The target is the ribosomal processing cysteine protease Prp from Spirochaetota.

Target sequence: MIEVRACLGADGVLRRVDSSGHAGTGSAGRDLVCAAVSVLLRTAYEVLAQVPGTRVEGSAPEPGSLWFSLRDYPPGDADRLKGIGDFLLTGLSGLEREYPGALKLTMERHWREGYGS

Starting binder: DEEEEEIAEALERLFRSFLRILRLMMERYPGRSRSEFYEAARTLADNFGKAFANYLDDDVAEEARAALEEAFEEFES

Here is the predicted structure of the unmutated complex.
């Protein structure tokens, strides 16, 4: 099973995504889910990184593992960045519904910036 | 291979679905730059094209890429 954990800021902007695991083996549907999740994550990462003034960090340290984090962005771009995040999460939610047991999406809504300082 | 053809059809269906979602996002959040949303759609199409190449024999992947291009042209019009 692929597990994707997404963290949204208070403004609804996608701040972090962590993906790990495998959809399974031996079925066309599970190979498809791996490919579709990879396409969605890679597309979201690349589009976020292309927004001027946006700082995005990310890594795929090993097969089946990927994370990216939105470190900073221009305040006037929040709505545009929400659109990219909404696209990603809507696509992943659709895959989760269509391929039960292949993908689990967990979404968290909380602010982690400036905490405790 | 019939399994590969099923994968190609499913990837095409997913691409069309994701394009529709991207279009809805363009309509929900009228952007500062529409060209940036079209660039995102091109990025999505490119990544789907790569996924086809990674999972399918060359002839099936070529047919799938043609279907993606047709779907992208429909999106732009």
């Amino acid at each position: 099973m692929i597990e994707v954990r997404a963290c949204l800021g208070a403004d609804g902007v996608l701040r972090r995504v962590d993906s790990s695991g495998h959809a399974g083996t031996g079925s066309a549907g599970r190979d498809l889910v791996c490919a579709a999740v990879s396409v969605l994550l890679r597309t979201a990462y690349e589009v976020l990184a292309q927004v001027p003034g946006t700082r995005v960090e990310g890594s795929a340290p090993e097969p089946g593992s990927l994370w990216f984090s939105l470190r900073d962005y221009p305040p006037g771009d929040a709505d545009r960045l929400k659109g990219i995040g909404d696209f990603l999460l809507t696509g992943l939610s659709g895959l989760e519904r269509e391929y039960p047991g292949a993908l689990k999406l967990t979404m968290e809504r909380h602010w982690r910036e400036g905490y405790g300082s | 291979d019939e399994e590969e053809e099923e994968i190609a059809e499913a990837l095409e269906r997913l691409f069309r679905s994701f394009l529709r979602i991207l279009r809805l996002m363009m309509e929900r959040y009228p952007g500062r730059s529409r060209s940036e949303f079209y660039e995102a759609a091109r990025t999505l199409a490119d990544n789907f094209g790569k996924a086809f190449a990674n999972y399918l024999d060359d002839d099936v992947a070529e047919e799938a890429r043609a279907a993606l291009e047709e779907a992208f042209e429909e999106f732009e019009s």

All structures and changes in binding below come from computation, not from experiment.

The first mutant is A10L, in the binder's first helix, where the alanine rests against target L32. A quick pass predicts that it helps binding. The leucine still touches L32, and its larger hydrophobic surface probably covers that residue better. Nearby contacts shift too: binder F52 reaches L32, while binder F18 gains target A36 and V39 and lets go of F87. This mutant becomes the template, the best design so far, on which further swaps are made.

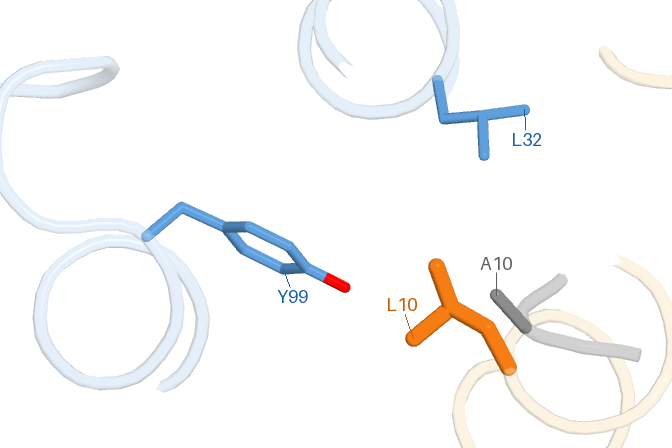
A10L beside target L32 and Y99, with the old side chain in gray, the new one in orange and target residues in blue. These views use one predicted model apiece and draw its polar contacts as dashes; the text goes by what most predictions agree on, which may be fewer bonds.

Next is F18W, also in helix 1. The phenylalanine sits on a hydrophobic patch made of target A36, V39 and L40. As a variant of the template, F18W is predicted to be an equally effective binder. Tryptophan keeps those contacts and adds target L95, but the extra reach brings no clear benefit, so F18 stays.

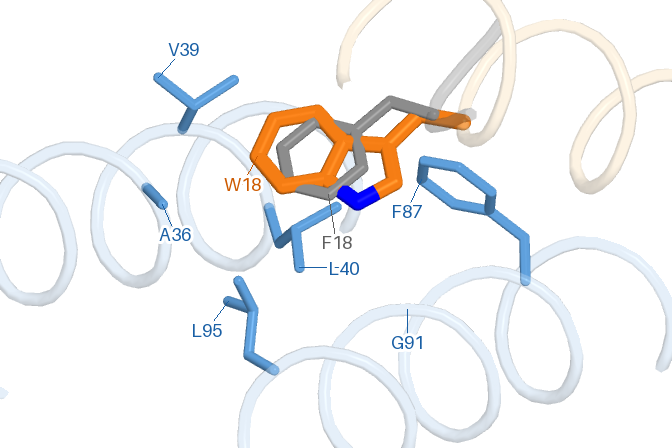
F18W among target A36, V39, L40 and L95.

L10F+M25A changes two helix 1 positions: L10 touches target L32, and M25 lies across target G83, D86 and F87. Carrying both swaps, the binder is predicted to form a stronger interaction than the template does. F10 keeps L32 and adds target Y99, while A25 keeps D86 and F87 but no longer reaches G83. The ring may cover more hydrophobic surface, or the alanine may fit more easily against the target helix; the pair doesn't tell us which matters. Both swaps go into the template.

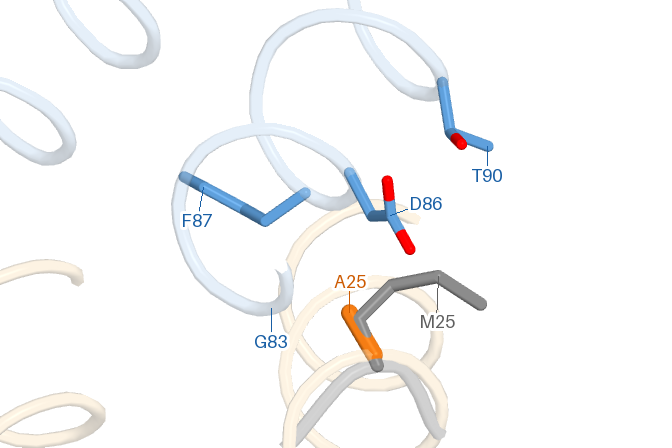
M25A opposite target G83, D86, F87 and T90.

F18W+I21L pairs the tryptophan at the A36/V39/L40 patch with a swap of binder I21, which leans on target F87 and T90. In the model, the combination appears detrimental to binding. W18 again adds L95, and L21 has the same partners as the isoleucine. The contacts offer no explanation, and this mutant can't assign the loss to either swap. Neither is kept.

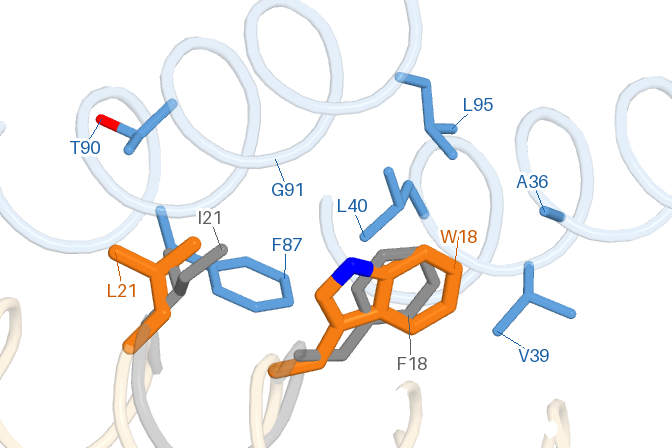
F18W+I21L with target A36, V39, L40, F87, T90 and L95.

A40M is in helix 2, where the alanine meets target V47. Introduced into this binder, it is a predicted setback. Methionine finds no partner beyond V47, and the hydrogen bond from binder T43 to target Q50 disappears. The longer side chain may crowd a spot where the helices sit close together. A40 stays.

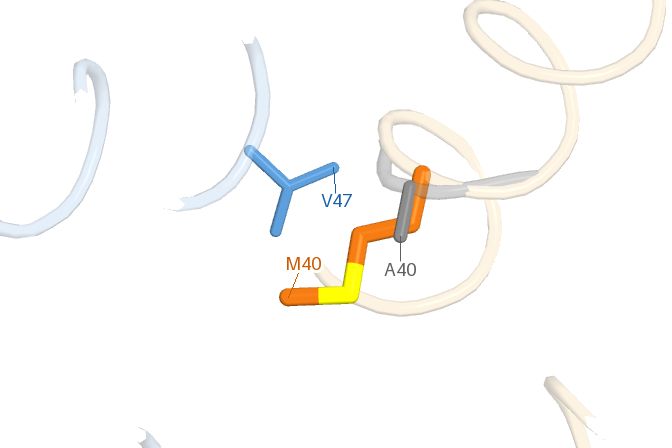
A40M next to target V47.

F18W+P30G combines the swap over target A36, V39 and L40 with one in the loop after helix 1, where the proline only grazes target D79. This binder is computed to bind more weakly than the template. W18 keeps the patch without adding L95, G30 makes no lasting contact, and binder R28 loses its salt bridge to target D86. Glycine could loosen the loop, but the tryptophan could just as well be responsible. The pair is dropped.

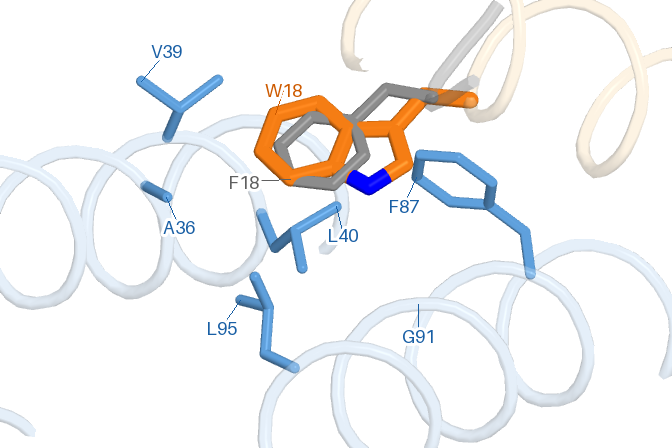
F18W facing target A36, V39 and L40.

L56F+E63A changes a loop residue and a helix 3 residue, neither in regular contact with the target. On a quick pass, the prediction looks binding-neutral. The new side chains don't engage the target either, which probably explains the indifference. The template is unchanged.

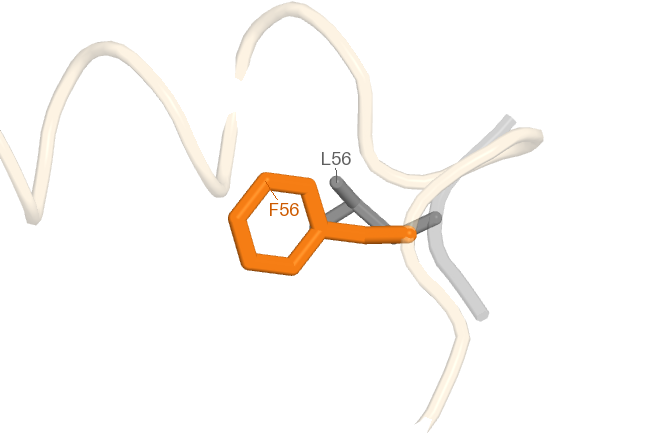
L56F, with no target residue close enough to draw.

E4D shortens an acidic side chain near the start of helix 1 that has no stable target partner. This variant is modelled as binding just as well as the template. Aspartate keeps the charge and also stays off the target. A hydrogen bond appears elsewhere, from binder R32 to the backbone of target R80, with no evident payoff. E4 stays.

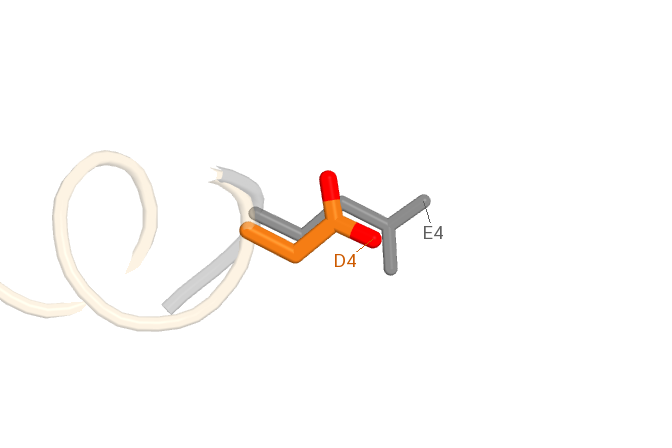
E4D, with no target residue near enough to appear.

Y55L is in the loop after helix 2, where the tyrosine lies against target L32. With leucine there, the predicted interaction is weaker than the template's. L55 only brushes target L32 and A35. Binder F52 also loses L32, and binder F18 trades target A36 and V39 for L95. The ring seems to help seat this whole hydrophobic cluster, so Y55 stays.

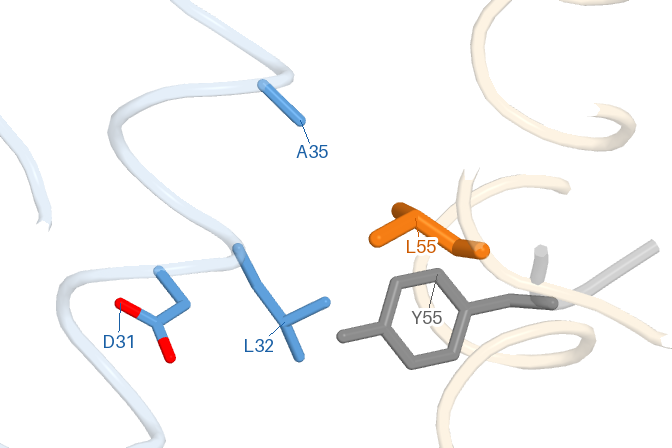
Y55L near target D31, L32 and A35.

R28M+Y29E sits where helix 1 runs into the loop. Binder R28 forms a salt bridge with target D86, while Y29 hydrogen-bonds to D86 and lies along target D79, K82 and G83. The pair appears severely detrimental to predicted binding. No reliable bound structure emerges, so there are no new contacts to read. Removing a positive charge and a ring while adding a carboxylate near D79 and D86 is plausibly a poor match, though the swaps' shares are unknown. Both are discarded.

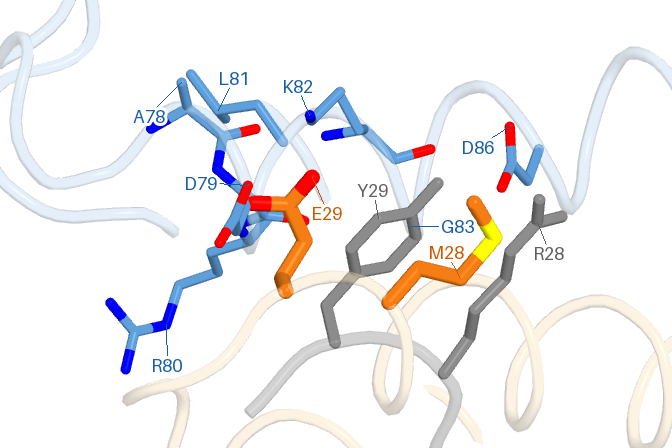
R28M+Y29E overlaid on the template's pose, with target D79, K82, G83 and D86.

F18W now comes alone, on the template containing F10 and A25, where F18 still touches target A36, V39 and L40. Introduced here, it is a setback for predicted binding. Tryptophan adds L95, but the salt bridge from binder R28 to target D86 is lost. The bulkier ring may shift helix 1 in a way the earlier template tolerated. It could also account for the losses in F18W+I21L and F18W+P30G, so those say little about their other swaps. F18 stays.

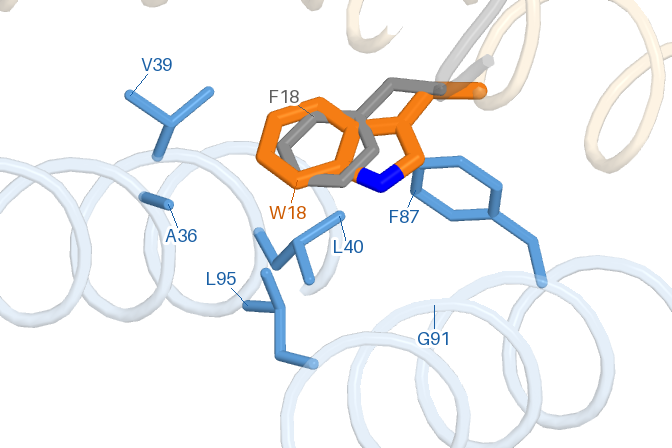
F18W with target A36, V39, L40 and L95.

R32K changes a binder loop arginine that rests on target R80. The mutant is computed to bind as strongly as the template. Lysine makes no persistent target contact, while binder P30 settles against target D79. The arginine's contact with R80 therefore seems dispensable, but with no gain, the swap isn't kept.

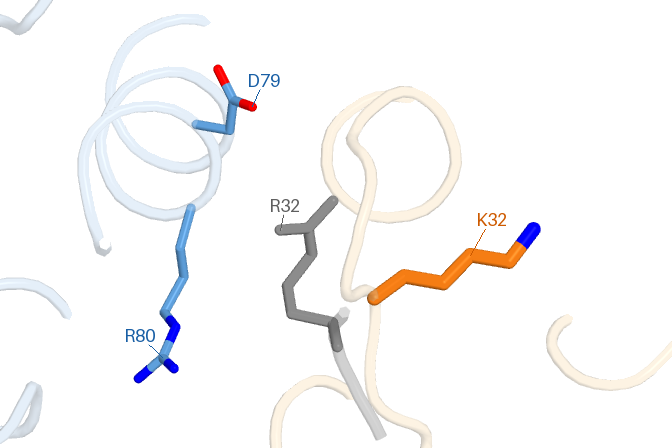
R32K beside target D79 and R80.

L22Q is in helix 1, where the leucine presses on target F87. A quick pass predicts that it hurts binding badly. The complex can't be modelled with confidence. A polar amide is probably a poor substitute for leucine against an aromatic ring, and it may also disturb the binder's own core. L22 stays.

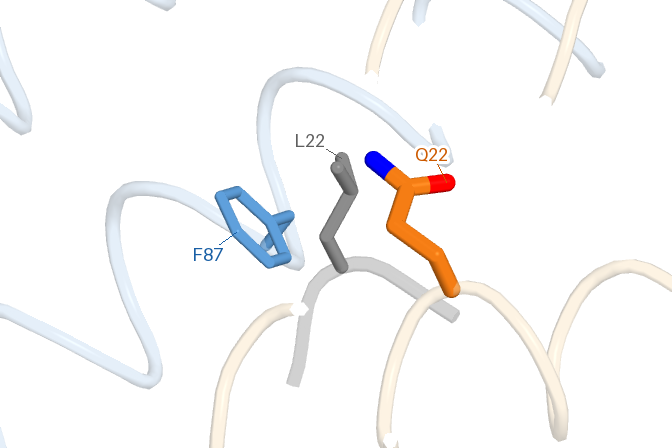
L22Q next to target F87.

E39F replaces a helix 2 glutamate that only skims target Q50. This variant is expected to be about as good a binder as the template. The ring lies against target V47 and Q50, and binder N47 picks up target V39, but binder T43 loses its hydrogen bond to Q50. Gains and losses may cancel. E39 stays.

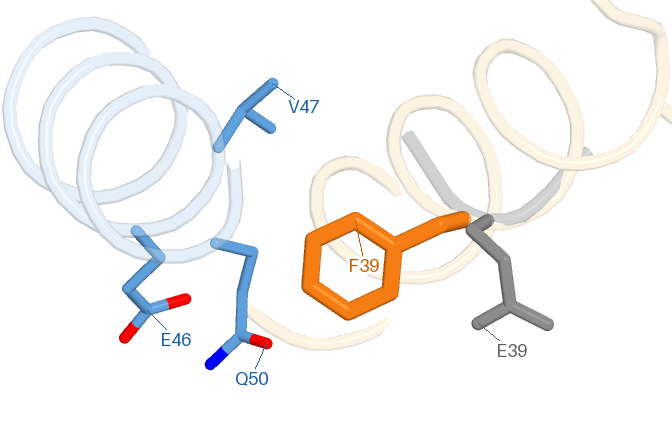
E39F by target E46, V47 and Q50.

Y55F removes the hydroxyl from the tyrosine that touches target L32. The modelled interaction matches that of the template. Phenylalanine keeps the L32 contact. Taken with Y55L, this suggests that the ring does the work and the hydroxyl adds little. The template keeps Y55.

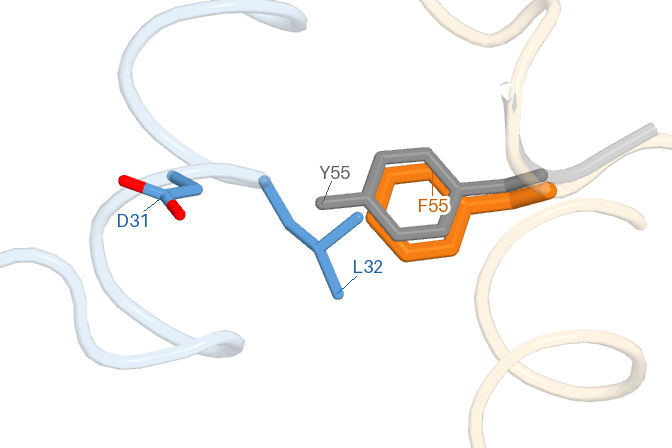
Y55F alongside target D31 and L32.

L22I+N47D changes the leucine on target F87 and a helix 2 asparagine that hydrogen-bonds to target T43 and E46. In the prediction, the pair appears highly detrimental. There is no trustworthy pose to inspect. Aspartate would lose the amide's hydrogen-bond donor and put a negative charge beside E46, while isoleucine might fit poorly against F87. Either could be enough, and neither is kept.

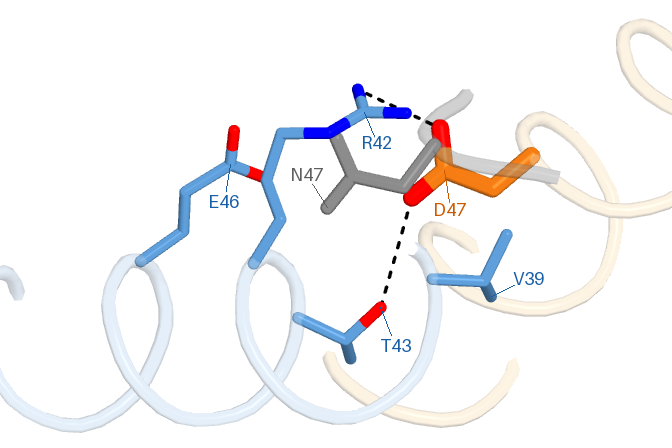
N47D among target V39, R42, T43 and E46.

L44I swaps a helix 2 leucine that contacts target T43 for its isomer. Introduced into this binder, it is a major predicted setback. No convincing complex comes out. Since size and hydrophobicity hardly change, shape is the likely cause: isoleucine branches closer to the backbone and suits helices less well. L44 stays.

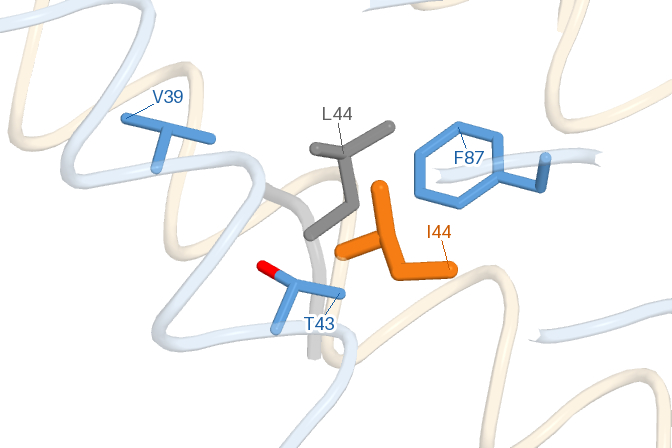
L44I with target V39, T43 and F87.

R32F puts an aromatic ring in place of the loop arginine on target R80. This binder is computed to bind more weakly than the template. F32 touches target R80, G83 and I84, but binder A25 loses target F87, binder A40 loses target V47, and the hydrogen bond to target Q50 goes. Binder E36 also ends up near the like-charged target D77. The ring may wedge in and displace its neighbors, and losing the positive charge that lysine preserved may add to the cost. R32 stays.

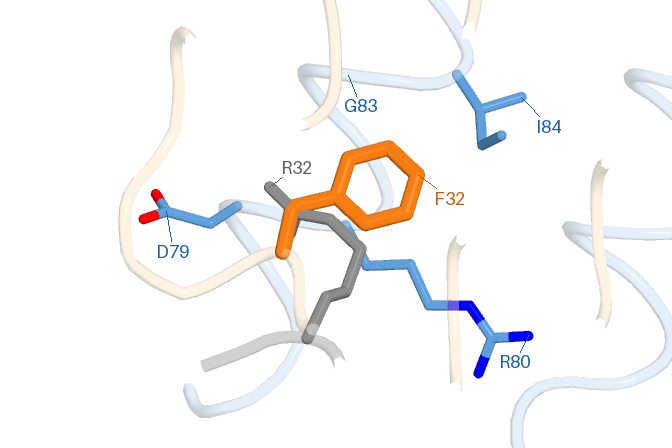
R32F against target D79, R80, G83 and I84.

The best design overall is the template from L10F+M25A, which amounts to A10F+M25A on the starting binder. It is predicted to bind far better than the start, with a confidently modelled interface.

Final binder: DEEEEEIAEFLERLFRSFLRILRLAMERYPGRSRSEFYEAARTLADNFGKAFANYLDDDVAEEARAALEEAFEEFES

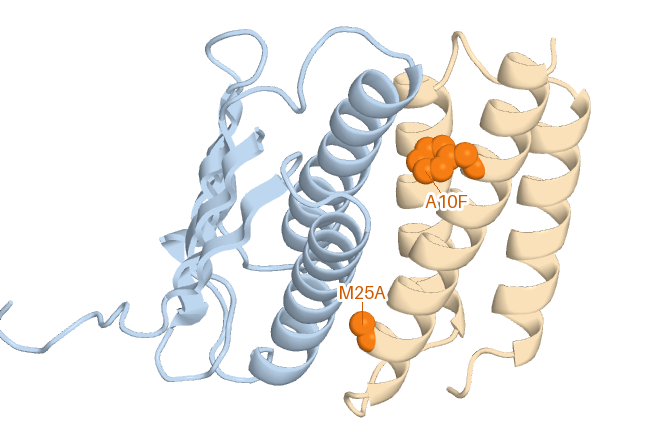
The whole final complex, with the target in pale blue, the binder in pale orange and the changed side chains as orange spheres.

The predictions favor a binder that covers the target's hydrophobic helical face with closely fitted side chains. Around target L32, they prefer something larger than alanine at binder position 10 and a ring at 55, either tyrosine or phenylalanine, with F52 packing alongside. On target A36, V39 and L40, phenylalanine at 18 is enough, and tryptophan is neutral at best. The middle of the interface favors leucine at 22, against target F87, and at 44, against target T43. Alanine beats methionine at 40, and it works at 25, though that swap is only seen together with L10F.

The favored design also has binder R28 and Y29 on target D86, binder N47 on target T43 and E46, and binder E36 on target R80. The support for R28, Y29 and N47 comes from paired swaps, and E36 is untested. Position 32 accepts arginine or lysine.

The predictions argue against glutamine at 22, isoleucine at 44, leucine at 55 and phenylalanine at 32, and more tentatively against new acidic side chains near target D86 or E46. Extra contacts alone are no reason to expect tighter binding, since bulky swaps here often gain a partner at the expense of another. The swaps tried away from the interface, at 4, 56 and 63, make no clear predicted difference.